# Nanobody variants against a ketosteroid isomerase-like protein

Target, a ketosteroid isomerase-like protein: MTEELGVVQDFYAALADRDPAALLGALHEDFVLTLSPGLPLAVDREFRGRESAVANVWGRIPADVELHCEPDRKLPVGPGEFVVLGHYRGDGWSAPFAHVVSMRDGRIGSLRQITDTRSWPDLRAAG

Starting nanobody, numbered sequentially along the chain: EVQLLESGGGEVQPGGSLRLSCAASGFTFSDYSMSWYRQAPGKQREWVSTIDSGGTTYYAESVKGRFTISRDNAKNTLYLQMSSLRAEDTAVYYCAKSNRPSGSRAYGGNPFYWGQGTLVTVKP

Modelled complex:
Amino acid sequence: MTEELGVVQDFYAALADRDPAALLGALHEDFVLTLSPGLPLAVDREFRGRESAVANVWGRIPADVELHCEPDRKLPVGPGEFVVLGHYRGDGWSAPFAHVVSMRDGRIGSLRQITDTRSWPDLRAAG
Amino acid sequence: EVQLLESGGGEVQPGGSLRLSCAASGFTFSDYSMSWYRQAPGKQREWVSTIDSGGTTYYAESVKGRFTISRDNAKNTLYLQMSSLRAEDTAVYYCAKSNRPSGSRAYGGNPFYWGQGTLVTVKP
Repeated sequence: MTEELGVVQDFYAALADRDPAALLGALHEDFVLTLSPGLPLAVDREFRGRESAVANVWGRIPADVELHCEPDRKLPVGPGEFVVLGHYRGDGWSAPFAHVVSMRDGRIGSLRQITDTRSWPDLRAAG
Repeated sequence: EVQLLESGGGEVQPGGSLRLSCAASGFTFSDYSMSWYRQAPGKQREWVSTIDSGGTTYYAESVKGRFTISRDNAKNTLYLQMSSLRAEDTAVYYCAKSNRPSGSRAYGGNPFYWGQGTLVTVKP
């Protein structure tokens, strides 16, 4: 395992733990997140800065919503470049994803999410 | 049993200051990352700030430079010093505990523990 693949693995573990400090530790300061068009809860497609991504994407997932980001394969596709395949899963639903991940200075510098947004339910809190 | 109790909310004028506190019990406070989140009426809950077990702090861009997170491990208390308050800071503020302690591999099975919140209102 490369040291960079270990950082990618740490990122997915931090998502599973819903731990902002661990998420921020895996991301480069100038991290850029790009989401699929039409994703629920997303007010924008691009978020610049690791704190912006945490505050506006991952930190907005309601506490009572099941949403699990489950990587299946992490494919090195070039120096500091990975494609991660997996599924988002929740109560009664699933959607495949690909994440195109580029490393910067030993941390994740960018992540582009590609997912089947038609399979996503409305994730707004029921209460 | 984990308990988180926020206090210190109230009404302030724009530009004002408030200090929020969160009294924690039922776990080894010093081992966990602690966070503040907020939820404005009709909006999604959003992350505000985090302090890890080693004292490193992180802030959402919207509050950086105006809010200071801190912790007192001897008192099991998390703080948020808010200054230069604006109307958009009006929200219920929640204290949250990380899922796992620092350095632990134990899977806790707990998503987030949240307090009941304390209301901050910044008047126009």

All structures and binding effects described here are computed predictions, and none is an experimental measurement.

## S33Y

The mutation S33Y replaces a small serine in the binder's CDR1 with a bulky tyrosine. The starting design has no reliably predicted position on the target, so S33 has no contacts we can trust.

The variant is inferior to the start by the score. Its placement is also uncertain, which leaves the result without a structural explanation. The starting design remains the current lead.

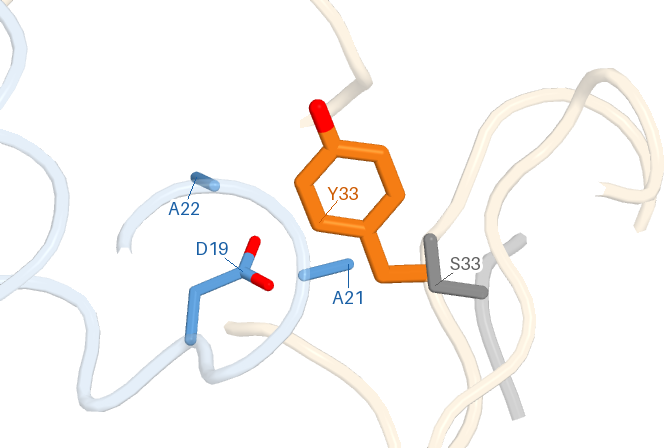
Close-up of S33Y, with the old side chain in gray, the new one in orange, and target residues D19, A21 and A22 in blue. The close-ups each come from a single predicted structure, whose polar contacts are dashed; only those that persist from model to model count as bonds in the text.

## T50Y

In CDR2, T50Y exchanges a short, branched threonine for a large aromatic residue. No target partner can be assigned to T50.

By the score, this variant is inferior, and the threonine stays. The complex is still poorly defined, so we cannot tell what the ring meets.

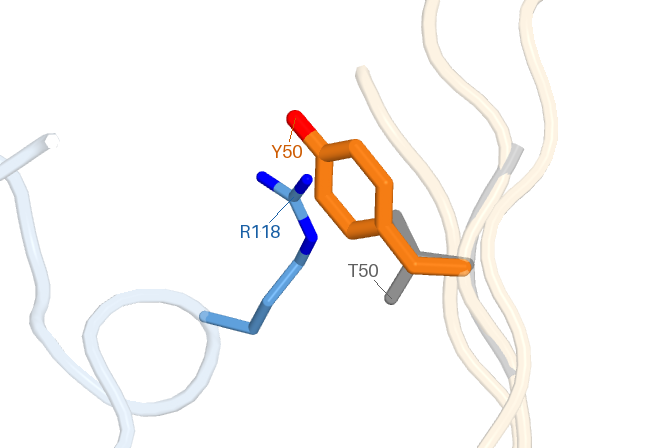
T50Y with target R118, the old binder superimposed on the new pose.

## F112W

F112W enlarges an aromatic side chain in CDR3 and adds a hydrogen bond donor. What F112 touches in the current lead is unknown.

Tryptophan proves inferior by the score and is dropped. No dependable binding geometry emerges to suggest why.

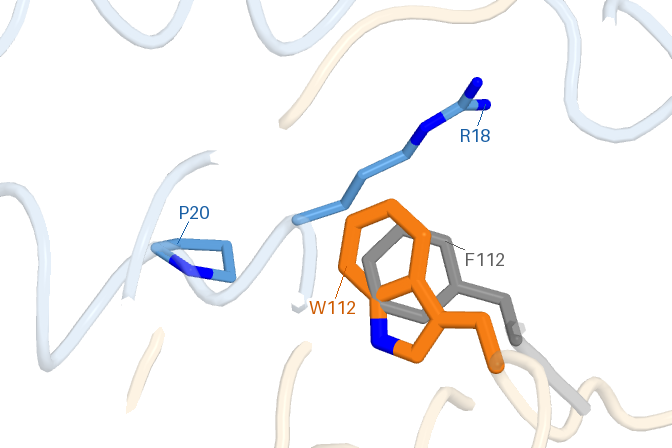
The F112W site with target residues R18 and P20.

## Y58R

Y58R trades a CDR2 tyrosine, whose contacts are undetermined, for a flexible, positively charged arginine.

The result is inferior by the score, so Y58 is retained. With the docking still ambiguous, neither the lost ring nor the added charge can be singled out.

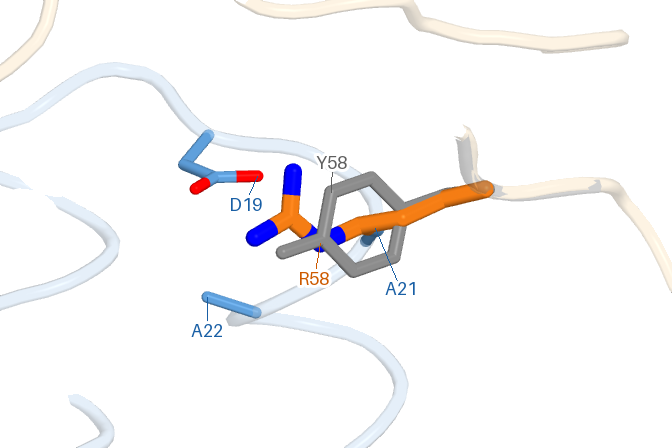
Y58R with target D19, A21 and A22, the old binder overlaid on the new pose.

## R100F

R100F makes the opposite kind of exchange in CDR3, from a charged side chain to a hydrophobic ring. R100 has no established partner at this stage.

This variant is inferior to the current lead by the score and is set aside. It too lacks a credible pose from which to read a cause.

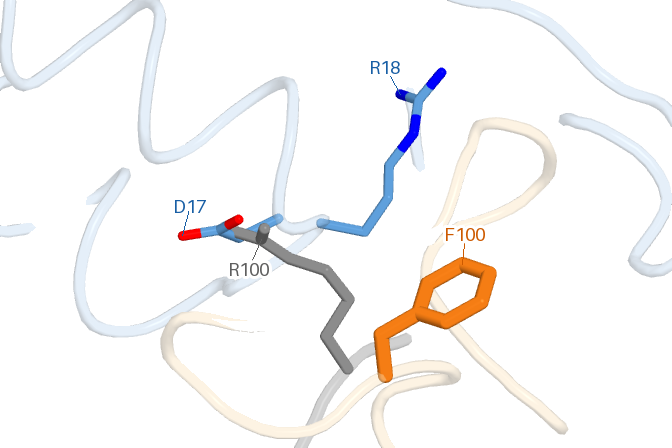
R100F with target D17 and R18, the old binder aligned to the new pose.

## N99I

At the neighboring CDR3 position, N99I replaces a polar amide with a branched hydrocarbon. The contacts of N99 are likewise unresolved.

By the score, isoleucine is inferior, and the starting design is still the current lead. The modelled complex remains too uncertain to interpret.

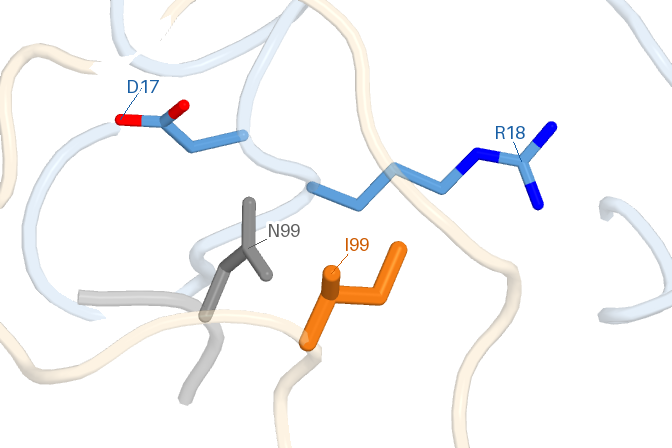
The N99I site with target residues D17 and R18.

## T50V

T50V swaps the hydroxyl of the CDR2 threonine for a methyl group while preserving its branched shape. T50 has no trustworthy contacts for comparison.

The variant is superior by the score and becomes the current lead. The binder now has a well-defined pose, with V50 resting against target P20 and A21. These helical residues offer a small nonpolar surface. Since tyrosine is unfavorable here, a reasonable inference is that the site prefers a compact hydrophobic side chain, which avoids both extra bulk and the cost of burying a hydroxyl.

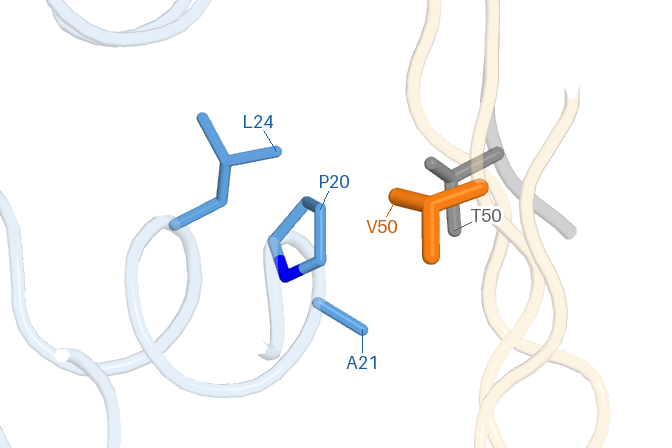
T50V alongside target residues P20, A21 and L24.

## F112P

F112P introduces proline into CDR3 of the design carrying V50. The phenylalanine it replaces lies against target R18.

Proline is superior by the score and joins V50 in the current lead. P112 only grazes target D17 and R18, and the binder shifts on the target. Binder Y58 gains packing against target R50. Meanwhile, binder S33 loses its hydrogen bond to target D19, and binder Y37 and S98 lose their packing on target G59 and D19, respectively.

Local contacts do not explain the gain. Proline restricts the backbone and may favor a loop shape that seats the binder better, something the larger tryptophan would not be expected to do.

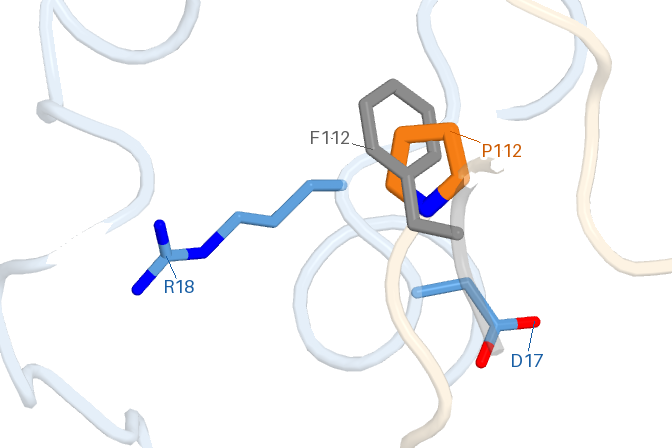
F112P with target D17 and R18, the old binder superimposed on the new pose.

## S33D

S33D places a negative charge in CDR1, where the serine now makes only faint contact with target D19 and A21.

The variant is inferior by the score, and serine is kept. D33 packs against target A21 but brings its carboxylate close to that of target D19. Elsewhere, binder R100 and R105 gain packing on target D17 and D10, respectively. Charge repulsion may outweigh these additions, although the earlier result with neutral tyrosine suggests that size could matter as well.

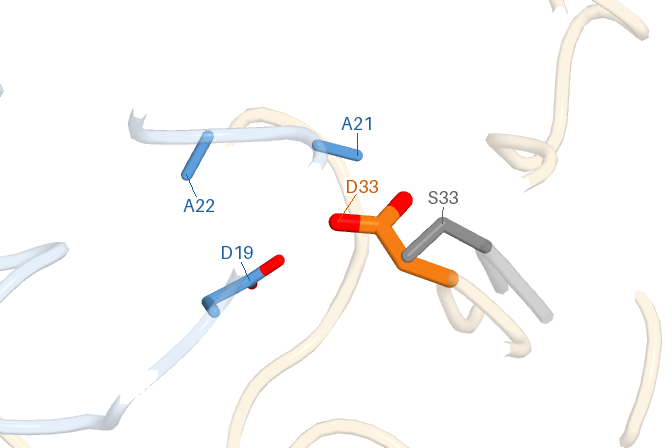
The S33D site with target residues D19, A21 and A22.

## G108K

G108K adds a long, positively charged side chain to CDR3. The original glycine brushes target A16 and D17.

The two designs are comparable by the score, so the current lead is unchanged. K108 finds no persistent partner, even with the acidic target D17 nearby. The lysine probably stays in solvent, where it would contribute little to the interface.

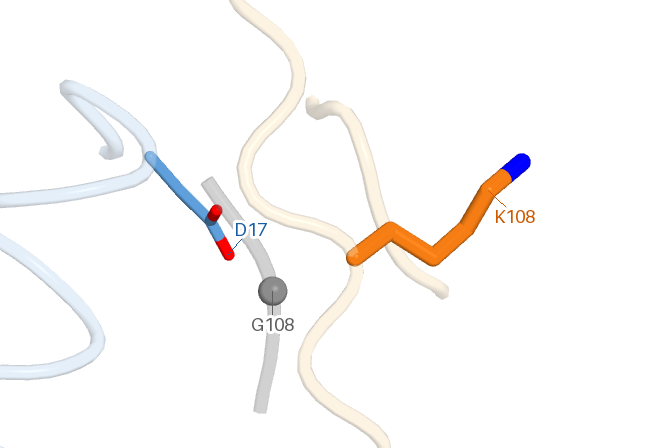
G108K shown with target residue D17.

## Y58I

Y58I substitutes a shorter aliphatic side chain for the CDR2 tyrosine, which packs against target L24 and R50.

By the score, the variant is inferior, and Y58 stays. I58 keeps the contact with target L24 but meets V54 in place of R50. The framework contacts also change: binder W47 leaves target L24, E51 and V54 for G59, while binder Y37 packs against target A63 and binder R45 forms a backbone hydrogen bond with it.

Tyrosine may suit this position because its broad ring spans a leucine and an arginine and helps keep binder W47 seated. Neither isoleucine nor the earlier arginine offers that shape.

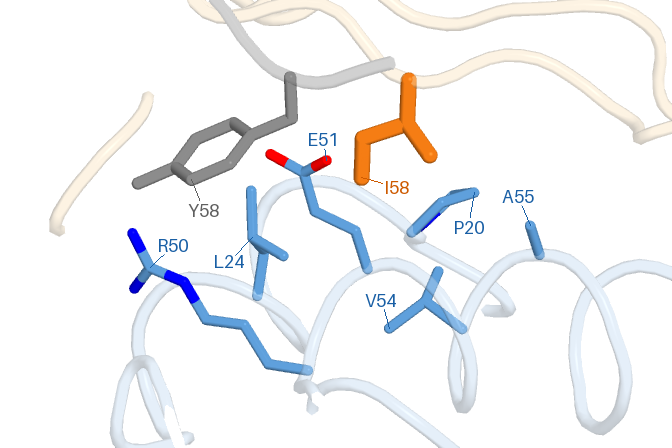
Y58I among target residues P20, L24, R50, E51, V54 and A55.

## N110K

N110K changes a CDR3 asparagine to lysine. N110 uses its backbone to form a hydrogen bond with target D17.

The score is essentially unchanged, and the mutation is not carried forward. K110 makes the same hydrogen bond, and binder P112 gains packing against target R18. A main-chain interaction can survive a change of side chain, which likely explains the tolerance.

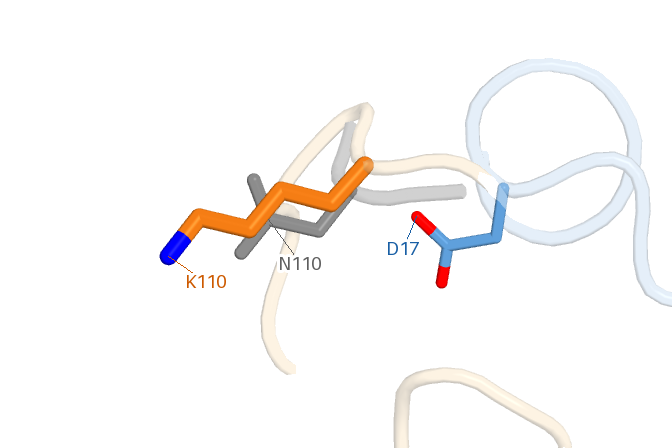
The N110K site with target residue D17.

## S33T

S33T keeps the hydroxyl of the CDR1 serine and adds a methyl group. In the current lead, S33 lightly touches target D19 and A21.

This variant is far inferior by the score and is discarded. The binder can no longer be placed reliably, so no contacts account for the size of the drop. Tyrosine, aspartate and threonine are all larger than serine and all fare worse, suggesting that the position has little room to spare.

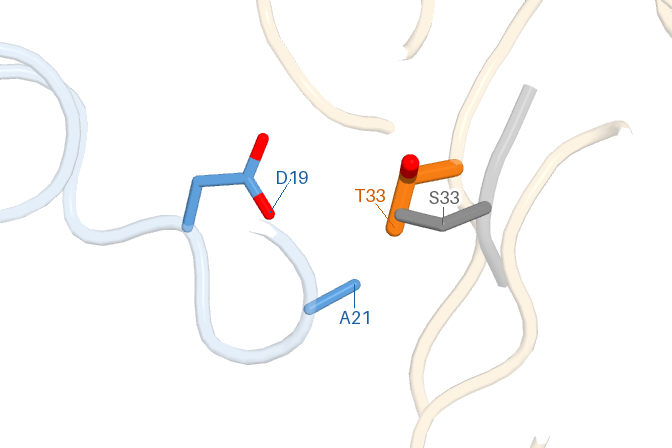
S33T alongside target residues D19 and A21.

## D52I

D52I replaces an acidic CDR2 residue with a hydrophobic one. D52 makes only marginal contact with target A21.

Isoleucine is inferior by the score, leaving the current lead as it is. I52 touches target A21 just as lightly, so the contacts reveal no cause. One possibility is that the mutation exposes nonpolar surface without gaining useful packing.

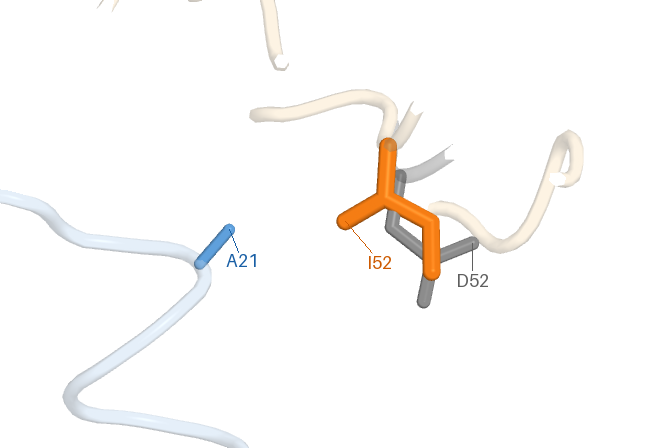
D52I shown with target residue A21.

## Y107F

Y107F removes the hydroxyl from a CDR3 tyrosine that rests against target A13.

The variant is about level with the current lead by the score and is not adopted. F107 only skims target A13. This suggests that neither the hydroxyl nor close packing at this spot brings much net benefit.

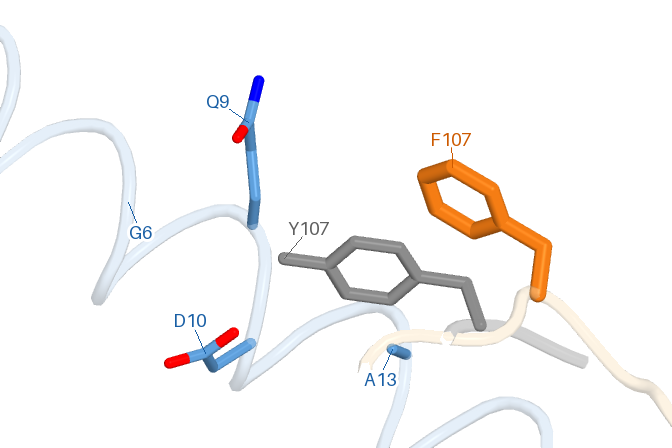
The Y107F site with target residues G6, Q9, D10 and A13.

## Y107S

Y107S replaces the same tyrosine, still packed against target A13, with a small polar serine.

By the score, serine is superior, and this variant becomes the current lead. S107 has only glancing contacts with target A13 and D17. The new interactions lie in the framework, where binder Q44 and R45 pack against target I61 and R45 also forms a backbone-to-backbone hydrogen bond with it.

Because phenylalanine behaves like tyrosine, the ring is the likely obstacle. Removing its bulk may let the framework settle against the target loop that carries I61.

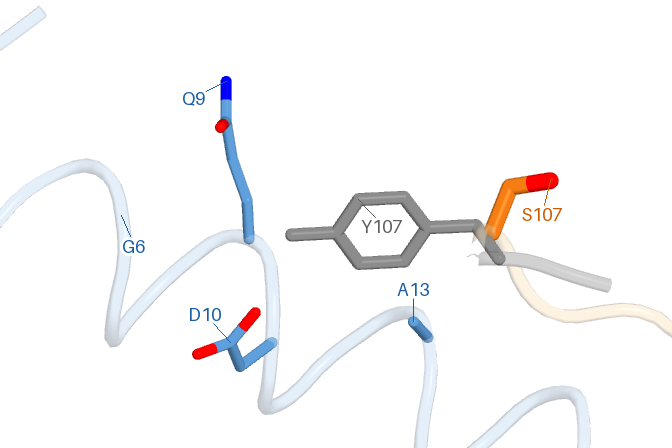
Y107S alongside target residues G6, Q9, D10 and A13.

## The design with T50V, F112P and Y107S

The best design of the series carries these three mutations. It is far superior to the start by the score, and its interface is predicted with confidence.

Final sequence: EVQLLESGGGEVQPGGSLRLSCAASGFTFSDYSMSWYRQAPGKQREWVSVIDSGGTTYYAESVKGRFTISRDNAKNTLYLQMSSLRAEDTAVYYCAKSNRPSGSRASGGNPPYWGQGTLVTVKP

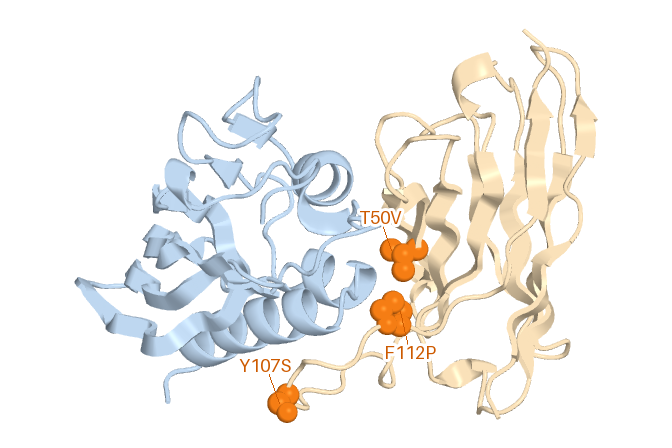
The whole final complex, with the target in pale blue, the binder in pale orange, and the side chains that differ from the start as orange spheres.

## What this target wants from a binder

The predictions favor a nonpolar and aromatic patch against the target's helices. In CDR2, compact V50 covers target P20 and A21, while the ring of Y58 lies against target L24, R50 and E51. Framework W47 spreads across target P20, L24, E51, V54, A55 and G59, and shares a backbone hydrogen bond with G59.

The framework also holds the adjoining target loop. Binder Y37, Q44, R45 and W114 surround target I61, and binder E46 forms a salt bridge with target R60. CDR3 meets the target's acidic residues: binder R100 pairs with D17 and binder R105 with D10, while the backbones of binder G109 and N110 form hydrogen bonds to D17. The roles of the framework and these salt bridges rest mainly on the modelled structure.

Elsewhere in the binder, the predictions favor serine at 33 and 107, proline at 112, and aspartate over isoleucine at 52. Lysine at 108 or 110 is tolerated but adds no clear benefit. They disfavor larger residues at 33, including an acid beside target D19, as well as a bulky ring at 50 or 107 and the loss of the tyrosine at 58.